# Editing a nanobody against a STAS/SEC14 domain-containing protein

The target is a STAS/SEC14 domain-containing protein from Thalassovita: MTVSFKILAKEDIVYFRYSGHIRAGETKALLAELTVDPDYHPKLQQLADFTEVISVELDYAKAMQAMRTTLAELKQVDYPPTPIYLAPTDVAMSFAKMICHLWDGLPMPQPIICETTDEALRFLDDPDGTLRQVISSPLLH

The starting nanobody, numbered sequentially rather than by an antibody scheme: EVQLVESGGGLVQTGDSLRLSCAASGSNIGLFDMAWFRQAPGKQRELVARVFIDGSTNYADFAKVRFTISRDTAKQTVYLQMSSLRPEDTAVYYCAVVSIFSKYWGQGTQVTVSS

Predicted starting complex, target first:
């Protein structure tokens, strides 16, 4: 799977790892799994790690635009904290900016794009270093 | 604010069928994915079934043959049709709005299946 998540319930953080060739269908399946996870709630702090993204498929932008249209029609949302994106490569930065543009004009927090793990961690509450260990791990479980 | 009220629970025997209803108010449920969960005493709440905004459905393995989720947006109601009930289906059943930006729970309805 090119997208995965781990909820750090004690830290109140959800970490997303994107890798390889990103497709909209895998992201849709991940979000469907996330939203029914007992530990998930909309106010989780979010870190989206784009470090290992190689490419984004053409149909991804269309699927995200459809999601944007649906979200613009919702009037009852629990606004999340400002999402943090980790984008240390040129490809990751391009992907992060595309996602930010998708959110532009919605009543949602604009994500913060960071180029290093240390920069990203300054925005998140990780006093025991659990998230840092997860970011460094090649496998999420 | 979305309010969810479950009904239709009760005491039934093994092999019986039961239909749970979830009446929603406060927002159009057609804008959300909706789900049924259950929680047996001393266990974590677990997904039973969900219906996505596009009308497609997904089921836990224990439910996919015996249970059917459906949604009537005109009546603002979500249903769980349960058949071939077993004692291990005994739990409190919860209706929920489940989306990335909204999560709301009903109060639950008790289903008890005797042998």
């Amino acid at each position: 799977m090119t997208v995965s998540f781990k909820i750090l319930a004690k830290e109140d953080i959800v970490y997303f790892r994107y890798s390889g060739h990103i497709r909209a269908g895998e992201t849709k399946a991940l979000l469907a799994e996330l939203t029914v996870d007992p530990d998930y709630h909309p106010k989780l702090q979010q870190l989206a790690d784009f470090t290992e993204v190689i490419s984004v498929e053409l149909d991804y932008a269309k699927a995200m635009q459809a999601m944007r249209t649906t979200l613009a029609e919702l009037k009852q949302v629990d606004y999340p904290p400002t999402p943090i994106y980790l984008a240390p490569t040129d490809v990751a930065m391009s992907f992060a900016k595309m996602i930010c543009h998708l959110w532009d004009g919605l009543p949602m927090p604009q994500p913060i794009i960071c180029e290093t793990t240390d920069e990203a961690l300054r925005f998140l509450d990780d006093p025991d270093g659990t998230l840092r260990q997860v970011i460094s791990s090649p496998l999420l479980h | 604010e979305v309010q969810l009220v479950e009904s239709g629970g009760g005491l039934v025997q093994t092999g019986d069928s039961l239909r749970l209803s979830c009446a929603a108010s406060g927002s159009n449920i057609g804008l959300f994915d909706m789900a049924w969960f259950r929680q047996a005493p001393g266990k974590q709440r677990e997904l039973v079934a969900r219906v996505f905004i596009d009308g497609s459905t997904n089921y836990a393995d224990f439910a996919k043959v015996r249970f059917t989720i459906s949604r009537d947006t005109a009546k603002q109601t979500v249903y769980l049709q349960m058949s071939s009930l077993r004692p291990e289906d005994t739990a409190v059943y919860y209706c929920a709005v489940v989306s990335i930006f909204s999560k709301y729970w009903g109060q639950g309805t008790q289903v008890t299946v005797s042998s």

All structures and binding effects described here come from prediction, not from measurement.

## Design 1: Val98Asn

With Val98Asn in CDR3, the nanobody is likely a far poorer binder than the starting sequence, our initial reference. Val98 rests against target Val36, whereas the variant cannot be placed reliably on the target. A polar amide plausibly suits this hydrophobic neighbor badly, and valine stays.

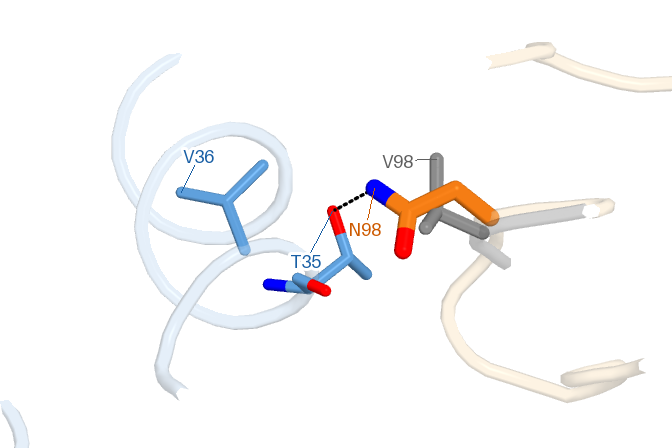
Val98Asn beside target Thr35 and Val36, with the old side chain gray, the new one orange and target residues blue. In every panel, a dashed line is a polar contact in that particular model; the text goes by what most predictions agree on, which may be fewer bonds.

## Design 2: Ile100Phe and Ser102Ala

For the Ile100Phe and Ser102Ala variant, we'd expect stronger binding than the reference's. In CDR3, Phe100 keeps isoleucine's packing against target Leu31 and its backbone hydrogen bond to target Tyr40, and adds packing with target Leu34, Tyr40 and Gln46. Binder residue 102 remains peripheral. The ring probably fills the site better, though the edits are not tested separately. This becomes the reference.

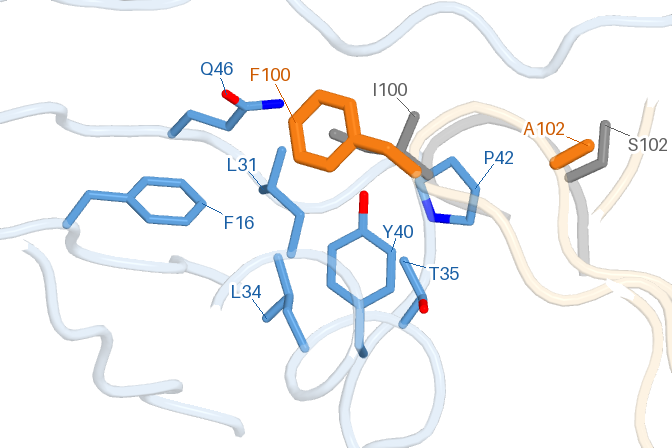
Ile100Phe and Ser102Ala with target Leu31, Leu34, Tyr40, Pro42 and Gln46.

## Design 3: Phe32Trp, Phe101Ile, Ala102Ser and Tyr104Ser

Once Phe32Trp, Phe101Ile, Ala102Ser and Tyr104Ser are introduced, the predicted interaction weakens. In CDR1, Trp32 meets target Leu74 as phenylalanine does. In CDR3, Ile101 gains target Leu74 but loses target Met67 and Trp103, Ser102 stays marginal, and Ser104 has no lasting contact. The shorter reach of Ile101 may contribute. None of these edits is kept.

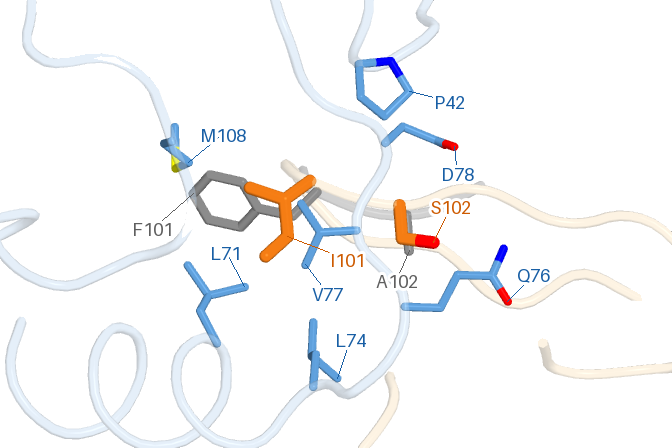
Phe101Ile and Ala102Ser with target Pro42, Leu71, Leu74, Val77 and Met108.

## Design 4: Tyr104Trp

The predicted affinity with Tyr104Trp roughly equals the reference's. Tyr104, at the end of CDR3, only grazes target Gln76 and Asp78, while tryptophan packs against the former and hydrogen-bonds to the latter. The added contacts bring no evident benefit, so the reference stands.

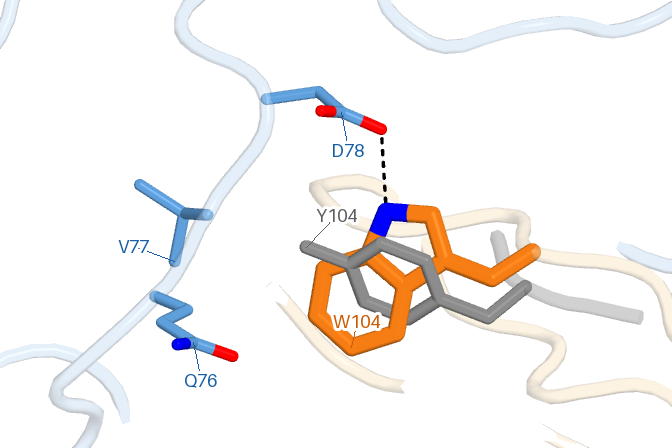
Tyr104Trp with target Gln76, Val77 and Asp78.

## Design 5: Ile53Lys

Relative to the reference, Ile53Lys improves modelled binding. In CDR2, isoleucine merely brushes target Thr70, whereas lysine lies along target Thr69 and forms a salt bridge with target Glu73. Pairing opposite charges is the likely benefit. Other contacts also rearrange: CDR1 trades target Leu74 for Glu73 and Gln76, and binder Glu1 loses a hydrogen bond to target Gln76. Lys53 is carried forward.

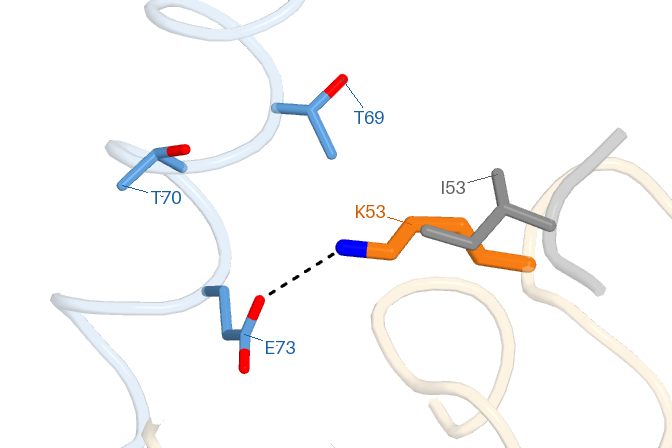
Ile53Lys with target Thr69, Thr70 and Glu73.

## Design 6: Leu31Tyr and Phe100Trp

All told, the nanobody with Leu31Tyr and Phe100Trp is predicted to bind more weakly than the reference. In CDR1, Tyr31 keeps leucine's partners, target Ala72 and Gln76. Binder Trp100 reaches target Trp103 and adds a hydrogen bond to target Tyr40, but gives up packing with target Leu34, Tyr40 and Gln46. The larger ring may fit less well, and both edits are dropped.

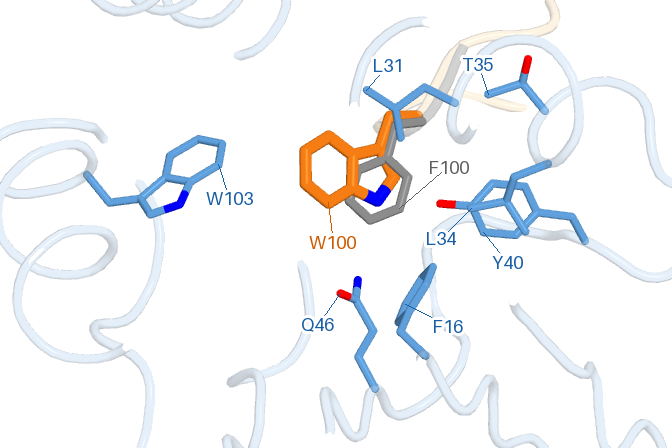
Phe100Trp with target Leu31, Leu34, Tyr40, Gln46 and Trp103.

## Design 7: Asp54Gln and Ala102Val

Asp54Gln and Ala102Val likely make a far poorer binder than the reference. Asp54 in CDR2 only skims target Lys28, and binder Ala102 lightly touches target Pro42, Glu73 and Val77. The variant has no dependable pose, so contacts cannot tell us whether lost charge or added bulk matters. The reference is unchanged.

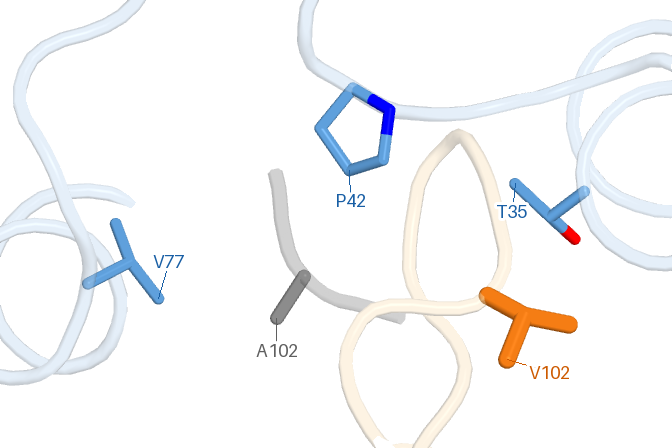
Ala102Val laid onto the reference pose, near target Thr35, Pro42 and Val77.

## Design 8: Ser27Asp, Leu31Gly, Phe101Ile and Tyr104Arg

For the Ser27Asp, Leu31Gly, Phe101Ile and Tyr104Arg variant, we'd expect weaker binding than the reference's. The CDR1 edits remove a hydrogen bond to target Gln76 and packing with target Ala72 and Gln76. The pose shifts, and binder residues 32, 99 and 101 all let go of target Glu73. A new salt bridge from binder Arg104 to target Asp78 apparently cannot compensate. Nothing is carried forward.

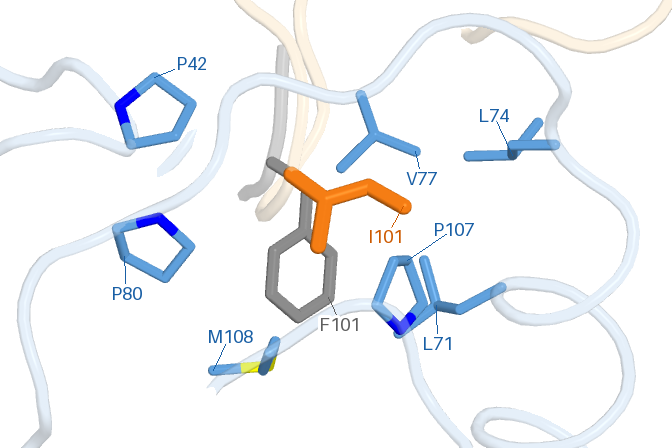
Phe101Ile with target Leu71, Leu74, Val77 and Pro80.

## Design 9: Asp54Trp and Ser99Leu

Once Asp54Trp and Ser99Leu are introduced, the computed interaction weakens sharply. In the reference, CDR3's Ser99 hydrogen-bonds to target Glu73, which leucine's side chain cannot do. Binder Trp54 replaces a negative charge near target Lys28 with a bulky ring. Either could hurt, but no reliable pose emerges to check. Both edits are discarded.

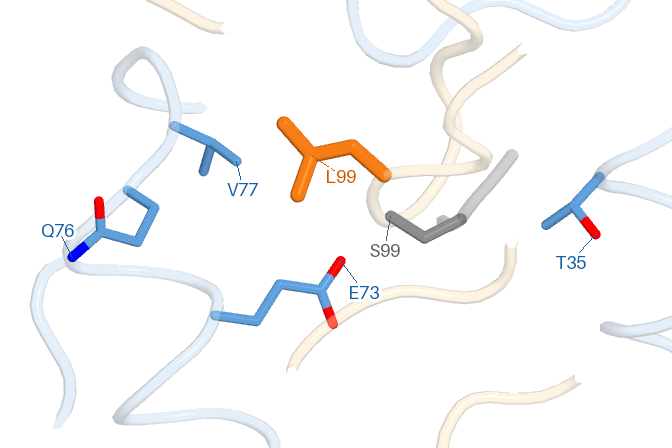
Ser99Leu laid onto the reference pose, near target Thr35, Glu73, Gln76 and Val77.

## Design 10: Leu31Ile, Ser99Thr, Phe101Trp and Tyr104Trp

The predicted affinity conferred by Leu31Ile, Ser99Thr, Phe101Trp and Tyr104Trp exceeds the reference's. Binder Trp101 retains target Thr70, Glu73, Leu74 and Pro80 and extends to target Val77, Trp103 and Met108. Binder Thr99 preserves the hydrogen bond to target Glu73 and adds packing against it. Binder Ile31 keeps target Ala72 but not Gln76, and binder Trp104 settles against target Val77.

Fuller coverage of a largely hydrophobic patch is a plausible explanation, although no single edit can take the credit. All four enter the new reference.

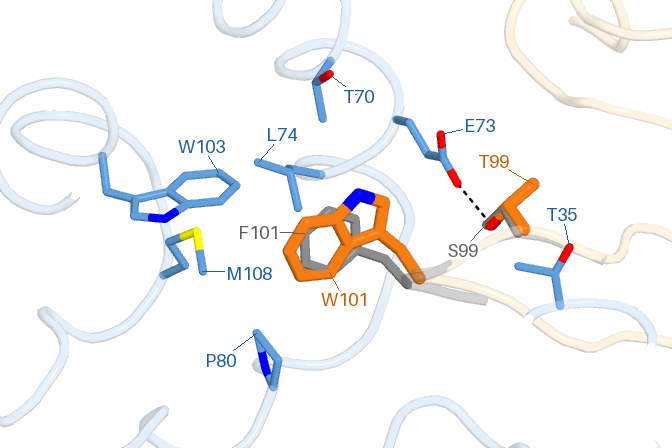
Phe101Trp and Ser99Thr with target Thr70, Glu73, Leu74, Pro80, Trp103 and Met108.

## Design 11: Thr99Ala

Relative to the reference, Thr99Ala greatly reduces predicted binding. Alanine loses both the hydrogen bond and the packing with target Glu73, and only grazes target Thr35 and Tyr40. CDR1 also loses packing with target Ala72, Glu73 and Gln76. The hydroxyl shared by serine and threonine probably helps hold this helix against the binder. Thr99 stays.

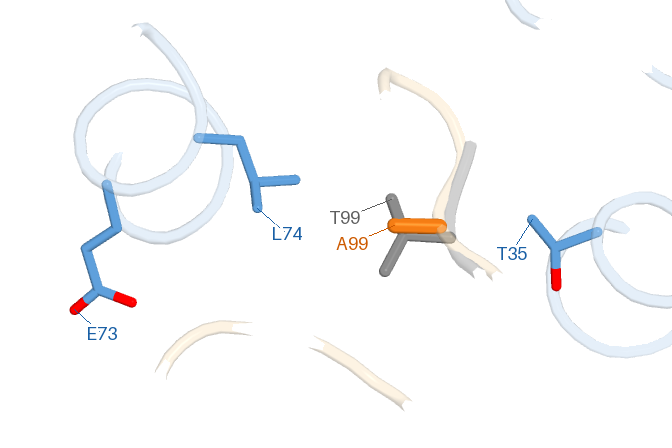
Thr99Ala with target Thr35, Glu73 and Leu74.

## Design 12: Ser27Asp, Ile31Thr, Arg50Lys and Trp101Thr

All told, the Ser27Asp, Ile31Thr, Arg50Lys and Trp101Thr variant is expected to bind far more weakly than the reference. It has no trustworthy pose, so we reason from what is replaced. Binder Ser27 hydrogen-bonds to target Gln76, binder Ile31 meets target Ala72, and CDR2's Arg50 hydrogen-bonds to target Thr35 and the backbone of target Ala32. Threonine also seems too small to cover binder Trp101's patch. The cause is unresolved, and the reference stands.

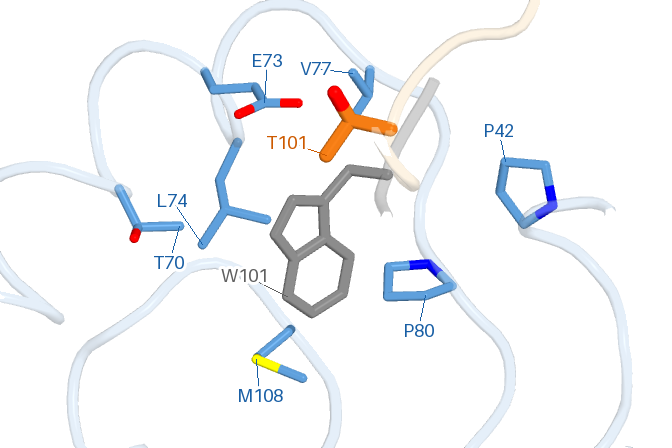
Trp101Thr laid onto the reference pose, near target Thr70, Glu73, Leu74, Val77, Pro80 and Met108.

## Design 13: Trp104Asn

With Trp104Asn, the nanobody is likely a far poorer binder than the reference. Tryptophan leans on target Val77, while asparagine finds no stable partner, and binder Ile31 loses target Ala72. These losses hardly explain so large an effect. Since tyrosine and tryptophan perform alike in design 4, a large aromatic ring may help shape CDR3. Trp104 is retained.

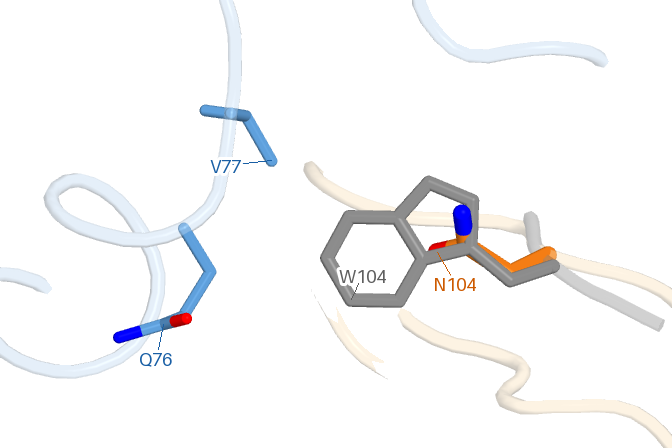
Trp104Asn with target Gln76 and Val77.

## Design 14: Phe52Val

For the Phe52Val variant, we'd expect binding on par with the reference's. Shrinking this CDR2 side chain removes its packing against target Ala32, and a salt bridge between binder Asp54 and target Lys28 also disappears. Neither contact seems essential, but with no gain the reference keeps Phe52.

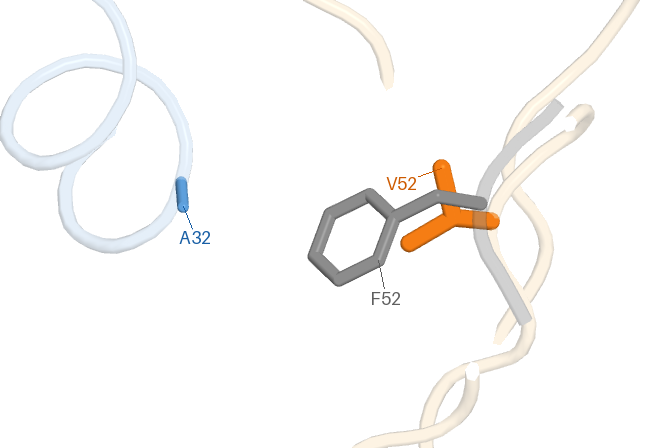
Phe52Val with target Ala32.

## Design 15: Phe100Trp

Once Phe100Trp is introduced alone, the modelled interaction weakens. Tryptophan keeps target Leu31, Gln46 and the backbone hydrogen bond to target Tyr40, and reaches target Phe16. As in design 6, however, packing with target Leu34 and Tyr40 is lost, suggesting that ring shape matters more here than size. Phe100 stays.

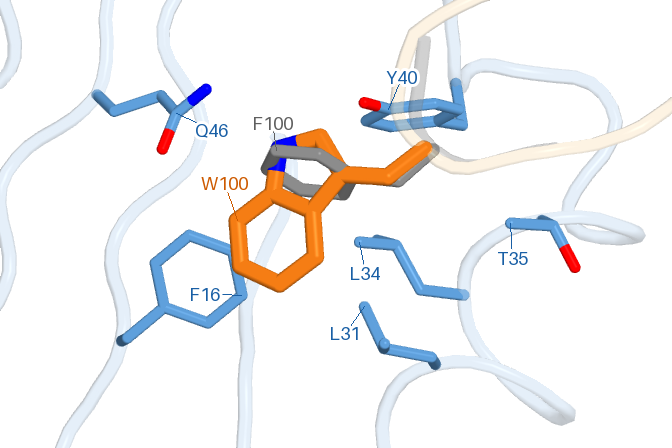
Phe100Trp with target Phe16, Leu31, Leu34, Tyr40 and Gln46.

## Design 16: Arg50Met, Trp101Asn, Ala102Val and Trp104His

The predicted affinity with Arg50Met, Trp101Asn, Ala102Val and Trp104His falls far below the reference's. The nanobody adopts a different pose. Binder Met50 touches target Ala29 but lacks arginine's hydrogen bonds, and binder Asn101 exchanges broad packing for a hydrogen bond to target Tyr40. Binder Val102 remains marginal, and His104 loses target Val77. Several anchors probably fail together, and no edit is kept.

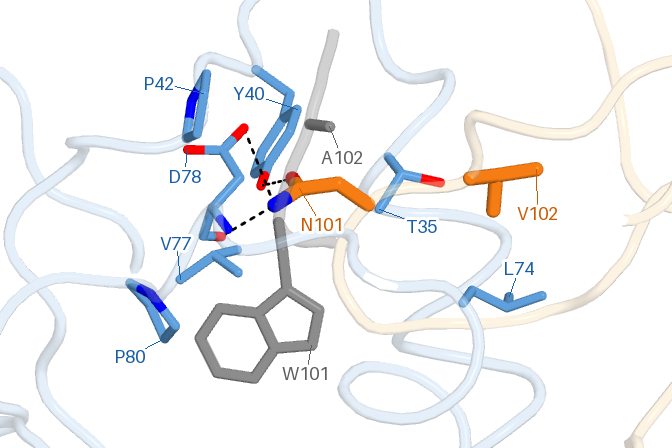
Trp101Asn and Ala102Val with target Thr35, Tyr40, Leu74, Val77 and Pro80.

## What this target wants from a binder

The best design overall is design 10: EVQLVESGGGLVQTGDSLRLSCAASGSNIGIFDMAWFRQAPGKQRELVARVFKDGSTNYADFAKVRFTISRDTAKQTVYLQMSSLRPEDTAVYYCAVVTFWAKWWGQGTQVTVSS

It carries Leu31Ile, Ile53Lys, Ser99Thr, Ile100Phe, Phe101Trp, Ser102Ala and Tyr104Trp. It is predicted to bind far better than the start, with moderate confidence in the modelled interface.

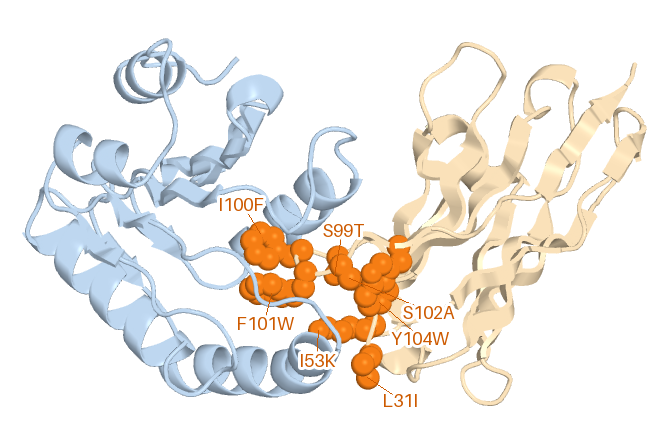
The final complex, with the target pale blue, the binder pale orange and side chains that differ from the start as orange spheres.

The predictions favor an interface carried largely by CDR3. Binder position 100 prefers phenylalanine against target Leu31, Leu34 and Tyr40. Binder position 101 suits a large aromatic, tryptophan in the best design, across target Leu74, Val77, Pro80, Trp103 and Met108. Target Glu73 is best served by a lysine at binder position 53 and a small hydroxyl-bearing residue at 99. In support, the binder does well with valine at 98 and tryptophan or tyrosine at 104.

The predictions disfavor asparagine at binder positions 98 and 104, alanine at 99 and tryptophan at 100. Replacing binder Arg50 or Asp54, shrinking residue 101, or placing aspartate at 27 or valine at 102 also accompanies weaker predicted binding, though only in combined edits, so those cautions are less certain.